# Designing a minibinder against cytochrome c from Spirosomataceae

Target sequence: MNKYLKVPVLVLSALFLLSSCQSAEQIKLEQYYIGGKVIYEQNCANCHQKDGKGLQNLYPPLAGSDYLQNKAQVIRVIKNGLTGAIKVNGKIYNQPMPANSQLQNLDIAEVVTYIYNEWANEKEITTVEEVEKALKQP

Starting binder sequence: LILLHIEHIEMRKKIRDFFHEKRERARKRGGSEEEREELLEEEQKMLLKLDKIFKILEIIYILLN

Predicted starting complex, target first:
Amino acid sequence: MNKYLKVPVLVLSALFLLSSCQSAEQIKLEQYYIGGKVIYEQNCANCHQKDGKGLQNLYPPLAGSDYLQNKAQVIRVIKNGLTGAIKVNGKIYNQPMPANSQLQNLDIAEVVTYIYNEWANEKEITTVEEVEKALKQP
Amino acid sequence: LILLHIEHIEMRKKIRDFFHEKRERARKRGGSEEEREELLEEEQKMLLKLDKIFKILEIIYILLN
């Protein structure tokens, strides 16, 4: 009787410790996702649309976009804007994207986390440190 | 046991909504990045403590029944 009770307690204690680590990571992902969605809706959705599909010929999609393969470049484009022709999924887009100079590094980390979670199947945050590193590159 | 889980979910939501509102107000008034990071950390600490308390309560319930 008593040894059967001790074994479940040990197993539950081990699961508790493991759940605490996973809970912290999941909390952070949810925090960044919620904040990033607000930023996306306020700053990005007018062009890229709420569903991330863009507008044909004017604004490229984010959903299913091959441009998302280079996250550091996406970070720089969000901050600094983009001019000139680009190719997304084989199509040419030449509508300028305005800068978002008002966005702080945490803002960019949150909106990039949202974009990649929604449309690139990433289950981890983009950190403020990643944003800082990307913005130091030309 | 079901009631314990419902209470956990409701308290978790209240904490998340409270801190989300605080961070959004800070962002709108141009609050510093450090202020918002501190709010994120404070929220995380509270949720981890809440989750720990409810896991302990669940273990106690299972052992008594």

All structures and binding outcomes described here are computer predictions, not measurements.

## Leu63Met

Q: Binder Leu63, near the end of the second helix, rests against target Val9. What does Leu63Met do?

A: Predicted affinity holds level, and the starting design remains the running best. Met63 finds no lasting partner, suggesting that the Val9 contact matters little.

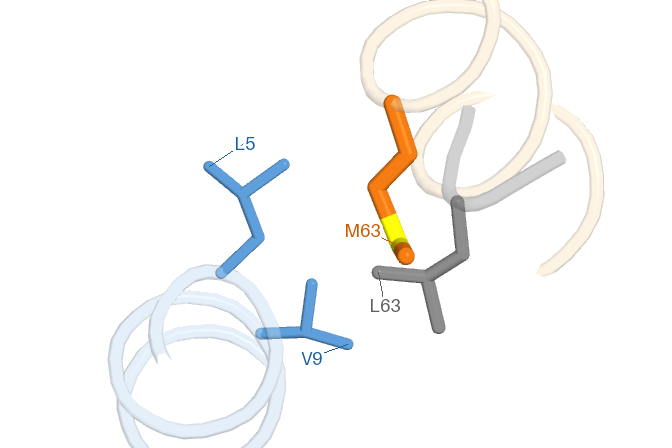
Leu63Met beside target Leu5 and Val9, with the old side chain gray, the new one orange and target residues blue. Dashes in these pictures mark polar contacts in a single prediction; some don't hold up in repeat predictions, and the text doesn't count them.

## Leu40Met

Q: Binder Leu40, in the second helix, lies against target Gln31 and Leu106, and its backbone hydrogen-bonds to Gln31. How does Leu40Met fare?

A: Predicted affinity rises, making this the running best. Met40 keeps those contacts and also reaches target Tyr32, probably because its longer, flexible side chain fits further into the site.

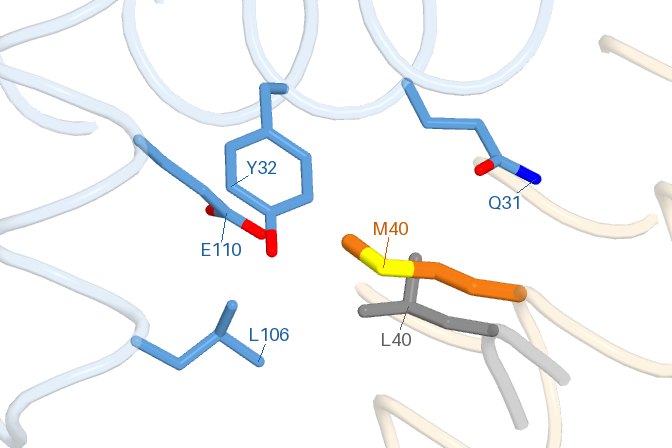
Leu40Met with target Gln31, Tyr32, Leu106 and Glu110.

## Gln44Asp + Asp51Glu

Q: In the binder's second helix, Gln44 touches target Ala24 and Ile27 and hydrogen-bonds to the Ala24 backbone, while Asp51 grazes target Ser23. What follows from Gln44Asp + Asp51Glu?

A: Predicted affinity falls sharply, and the pair is dropped. No reliable binding arrangement emerges. A charged aspartate may suit the nonpolar Ala24 and Ile27 poorly, but neither mutation is tested alone.

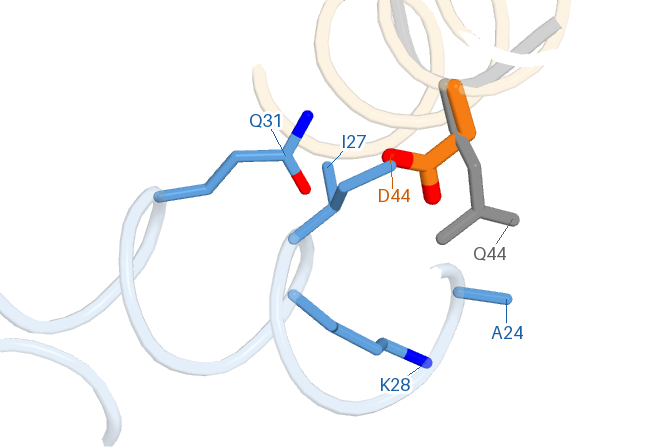
Gln44Asp overlaid on the earlier design's pose, with target Ala24, Ile27, Lys28 and Gln31.

## Lys52His

Q: Further along that helix, binder Lys52 leans on target Phe16. Does Lys52His make a difference?

A: Predicted affinity barely moves, so the running best stands. His52 makes no consistent contact, implying that the lysine's contact is dispensable.

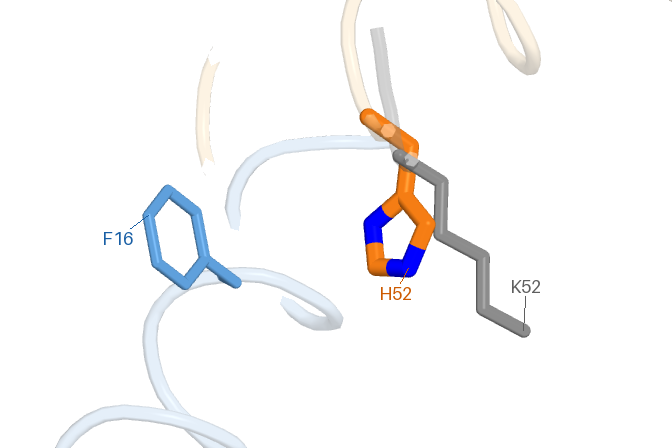
Lys52His with target Phe16.

## Met40Phe

Q: Binder Met40 sits against target Gln31, Tyr32 and Leu106. What happens with Met40Phe?

A: There is a steep fall in predicted affinity, and Met40 stays. Phe40 keeps the same partners and adds target Glu110, which also forms a salt bridge with binder Arg36. However, binder Glu33 loses target Asn105, and binder Gln44 no longer nestles against Ala24. The rigid ring may be too bulky for a site that accepts leucine and methionine.

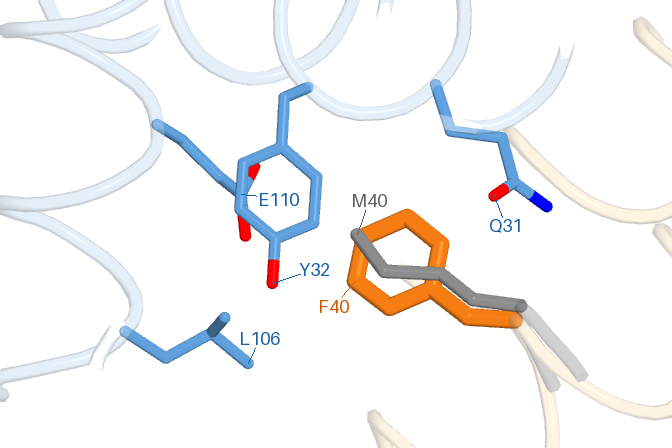
Met40Phe with target Gln31, Tyr32, Leu106 and Glu110.

## Arg36Asn

Q: Early in the second helix, binder Arg36 hydrogen-bonds to target Gln104, lies along Leu106 and forms a salt bridge with Asp107. What is the effect of Arg36Asn?

A: Predicted affinity falls a long way, and Arg36 is retained. The candidate cannot be placed on the target with confidence. Short, neutral asparagine probably lacks the reach and charge to engage Asp107.

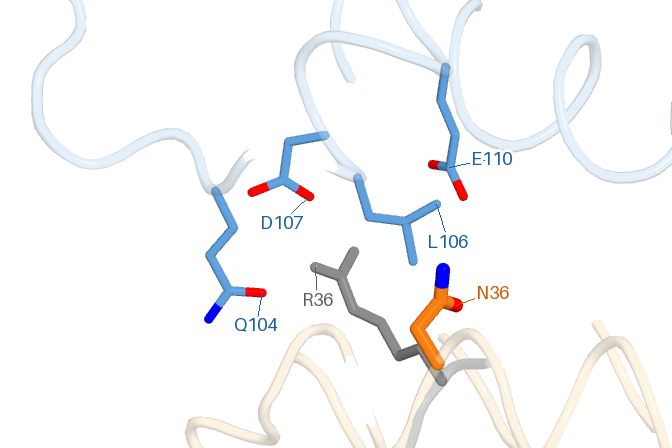
Arg36Asn overlaid on the earlier design's pose, with target Gln104, Leu106, Asp107 and Glu110.

## Gln44Ile

Q: Binder Gln44 touches target Ala24 and Ile27, with a hydrogen bond to the Ala24 backbone. How does Gln44Ile compare?

A: Predicted affinity rises sharply, and this candidate becomes the running best. Ile44 gives up the hydrogen bond but fits against Ala24, Ile27 and Gln31. Elsewhere, binder His5 meets target Phe16, binder Arg12 hydrogen-bonds to Gln22, and binder Glu58 reaches Leu17. A hydrophobic side chain likely suits this largely nonpolar patch better than an amide, and may help seat both helices.

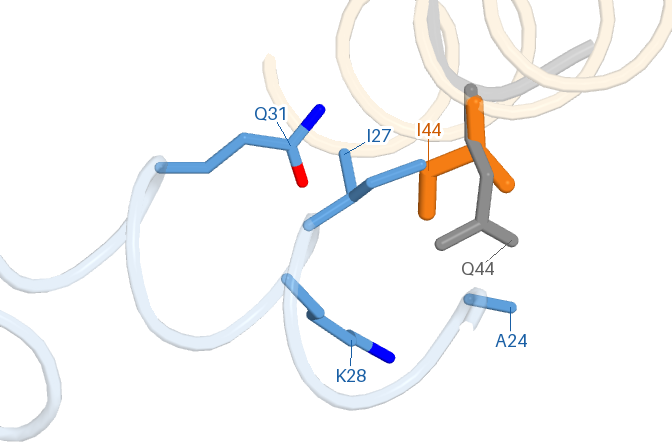
Gln44Ile with target Ala24, Ile27, Lys28 and Gln31, the earlier binder overlaid on the candidate's pose.

## Glu24Lys + Glu43Lys

Q: Binder Glu24, in the first helix, touches target Val38, while Glu43, in the second, rests on and hydrogen-bonds to target Gln31. What comes of Glu24Lys + Glu43Lys?

A: The pair brings a large fall in predicted affinity and is discarded. Lys43 still bonds to Gln31, but Lys24 loses Val38 and the binder shifts. New salt bridges form, while the links from binder His5 to target Phe16 and binder Arg12 to target Gln22 break. The charge reversals may favor a poorer placement, though their separate effects are unknown.

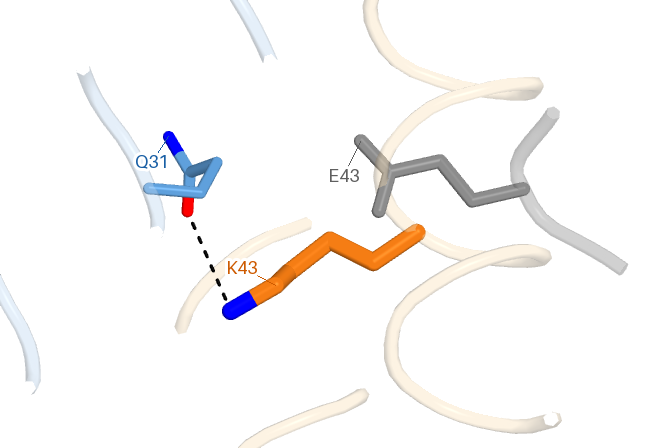
Glu43Lys with target Gln31.

## Glu38Lys

Q: Binder Glu38, in the second helix, has no regular partner on the target. What does Glu38Lys change?

A: Predicted affinity is essentially unchanged, and Glu38 stays. Lys38 is also clear of the target, which probably explains why this charge reversal is tolerated.

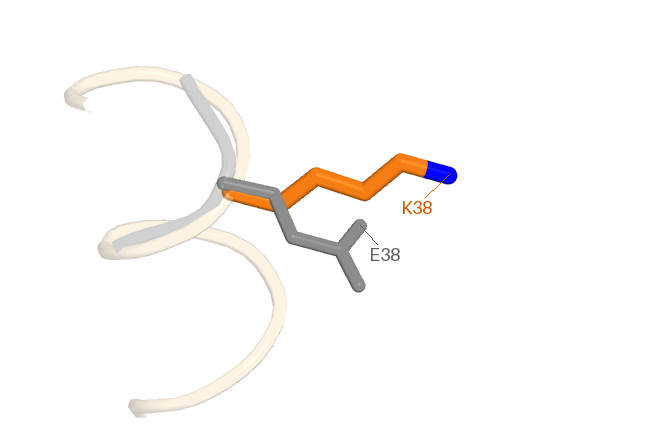
Glu38Lys, with no target residue near enough to draw.

## Arg12Ile + Glu43Met

Q: Binder Arg12, in the first helix, hydrogen-bonds to target Gln22, as binder Glu43 does to target Gln31. How does Arg12Ile + Glu43Met turn out?

A: Predicted affinity falls heavily, so neither mutation is kept. Ile12 loses touch with the target, and Met43 rests on Gln31 without a hydrogen bond. The backbone bond from binder Met40 to Gln31 also disappears. Losing polar partners for these glutamines plausibly outweighs the contacts gained elsewhere, but the blame cannot be divided.

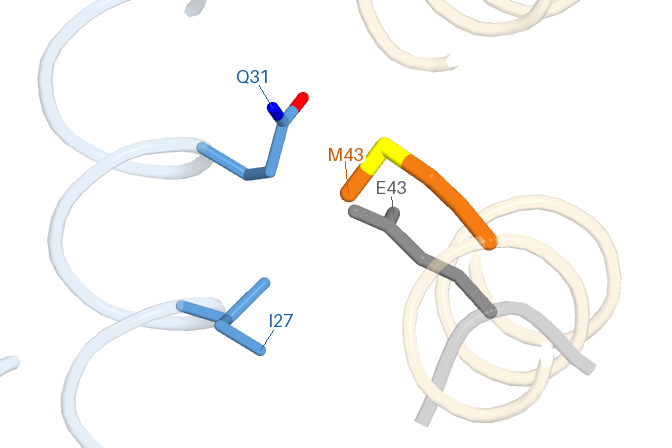
Glu43Met with target Ile27 and Gln31.

## Arg36Phe + Ile62Val

Q: Binder Arg36 engages target Gln104, Leu106 and Asp107, and binder Ile62, late in the second helix, touches target Leu10. What does Arg36Phe + Ile62Val do?

A: Again predicted affinity falls steeply, leaving the running best in place. Phe36 touches only Gln104, the smaller Val62 loses Leu10, and the binder moves. Removing the arginine's salt bridge is a likely cause, given Arg36Asn, although Val62 may contribute.

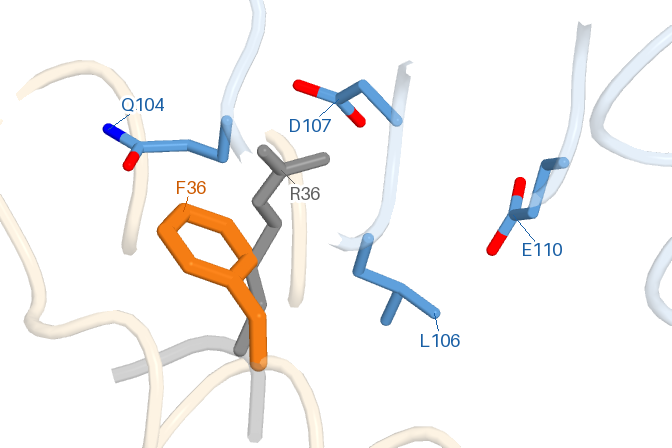
Arg36Phe with target Gln104, Leu106, Asp107 and Glu110.

## Arg36Met

Q: With binder Arg36 still contacting target Gln104, Leu106 and Asp107, what happens with Arg36Met alone?

A: The fall in predicted affinity is large, and the arginine stays. Met36 only brushes Gln104 and Leu106. The binder shifts, and its Arg27 takes up the salt bridge to Asp107. Since asparagine, phenylalanine and methionine all lack positive charge, position 36 appears to need that charge as well as length.

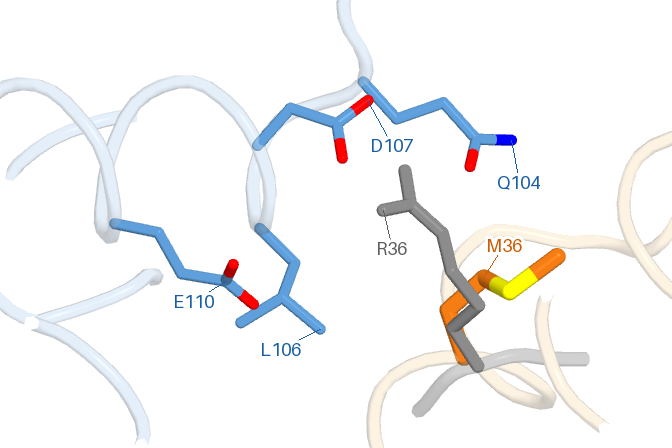
Arg36Met with target Gln104, Leu106, Asp107 and Glu110.

## His20Phe + Glu33Asp

Q: Binder His20, in the first helix, touches target Ile34. Binder Glu33, at the start of the second, lies against target Gln104, Asn105 and Leu106, hydrogen-bonding to the backbone of Asn105 and Leu106. What about His20Phe + Glu33Asp?

A: Predicted affinity rises, and both mutations enter the running best. Phe20 covers Ile34 and Val38, the latter no longer touched by binder Glu24. Asp33 loses Asn105 but holds Leu106 and hydrogen-bonds to Gln104. Binder Arg36 exchanges its Gln104 bond for a salt bridge with target Glu110. Better hydrophobic coverage, the rearranged polar contacts or both could be responsible.

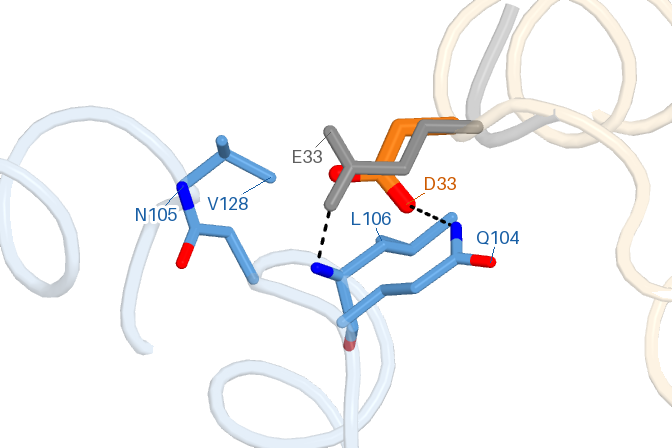
Glu33Asp with target Gln104, Asn105, Leu106 and Val128.

## Lys13Ala

Q: Binder Lys13, in the first helix, makes no persistent target contact. Does Lys13Ala matter?

A: Predicted affinity stays about where it was, and the mutation is not adopted. Ala13 is equally uninvolved, so there seems little to gain or lose.

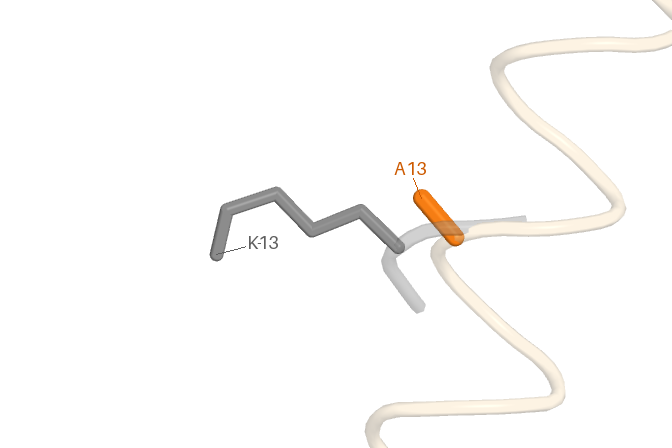
Lys13Ala, with no target residue close enough to show.

## Lys55Leu

Q: Binder Lys55, in the second helix, rests on target Leu17. How does Lys55Leu fare?

A: No clear change in predicted affinity results, so Lys55 remains. Leu55 makes the same contact, suggesting that the lysine's carbon chain already supplies enough nonpolar surface.

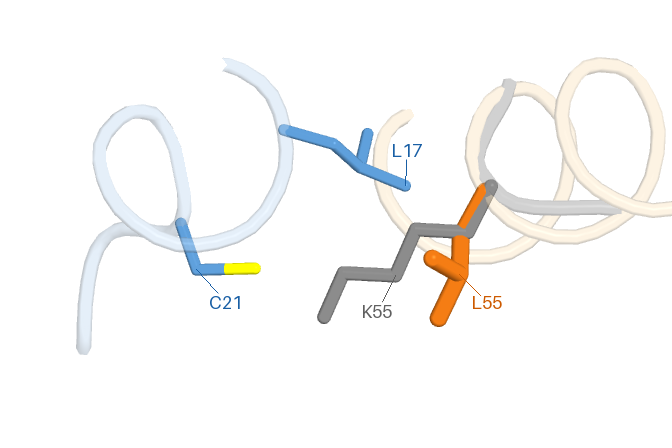
Lys55Leu with target Leu17 and Cys21.

## Ile2Leu + Leu47Gln

Q: Binder Ile2, early in the first helix, has no stable target contact, while Leu47, in the second, touches target Ile27. What follows from Ile2Leu + Leu47Gln?

A: Predicted affinity is much the same, and the running best stands. Leu2 reaches target Phe16, and Gln47 keeps Ile27. Binder Arg12 moves its hydrogen bond from target Gln22 to the Ser20 backbone, while binder Phe20 loses Val38 and binder Asn65 loses Lys6. The gains and losses may cancel.

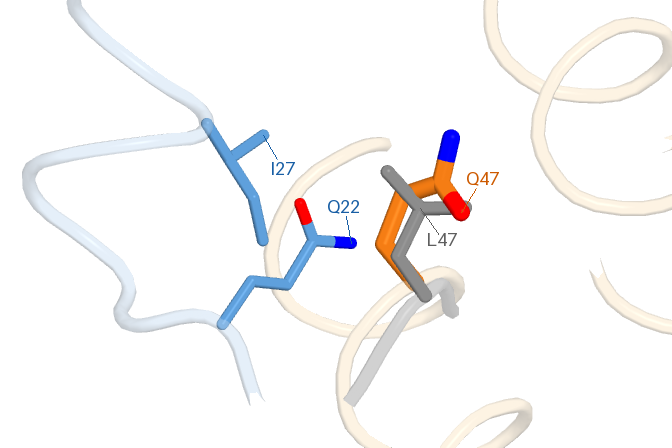
Leu47Gln with target Gln22 and Ile27.

## Glu58Asp

Q: Binder Glu58, in the second helix, hydrogen-bonds to target Ser13 and touches Leu17. What does Glu58Asp do?

A: Predicted affinity holds steady, and Glu58 is kept. The shorter Asp58 retains Leu17 but loses the hydrogen bond, while binder Ile62 comes against Ser13. That bond seems either minor or easily compensated.

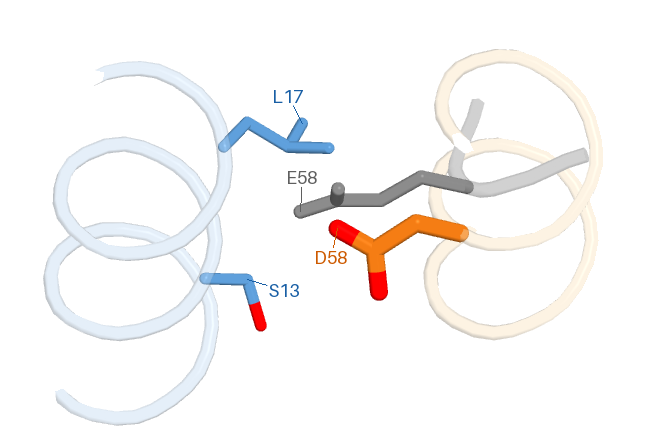
Glu58Asp with target Ser13 and Leu17.

## The overall best design

The best design carries His20Phe + Glu33Asp + Leu40Met + Gln44Ile. Its predicted affinity is far above that of the starting binder, and its interface is modelled with confidence.

Final binder sequence: LILLHIEHIEMRKKIRDFFFEKRERARKRGGSDEEREELMEEEIKMLLKLDKIFKILEIIYILLN

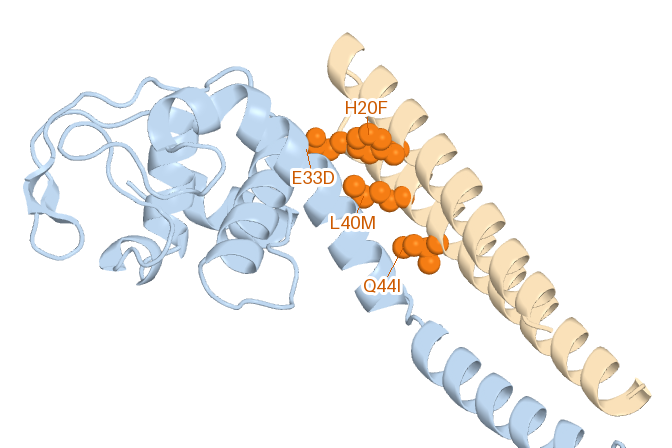
The final complex, with the target pale blue, the binder pale orange and side chains that differ from the start as orange spheres.

## What this target wants from a binder

The predictions favor an interface centered on binder positions 36, 40 and 44. Position 36 calls for arginine, whose long, positive side chain crosses target Leu106 to reach Asp107 and Glu110. Position 40 does best with flexible, hydrophobic methionine against target Gln31, Tyr32 and Leu106. Position 44 favors hydrophobic isoleucine against target Ala24, Ile27 and Gln31.

Around this core, the predictions favor binder Phe20 over target Ile34 and Val38, together with binder Asp33 beside the target's Gln104 loop, though these are supported only as a pair. Binder Arg12 and Glu43, which hydrogen-bond to target Gln22 and Gln31, seem worth keeping, also on evidence from paired mutations. The substitutions tried at binder positions 13, 38, 52, 55, 58 and 63 make little predicted difference.

The predictions argue against a neutral residue at 36, a bulky ring at 40 and, less certainly, an acid at 44 or lysines at both 24 and 43. An added contact is not enough by itself: several candidates gain salt bridges and still lose much of their predicted affinity.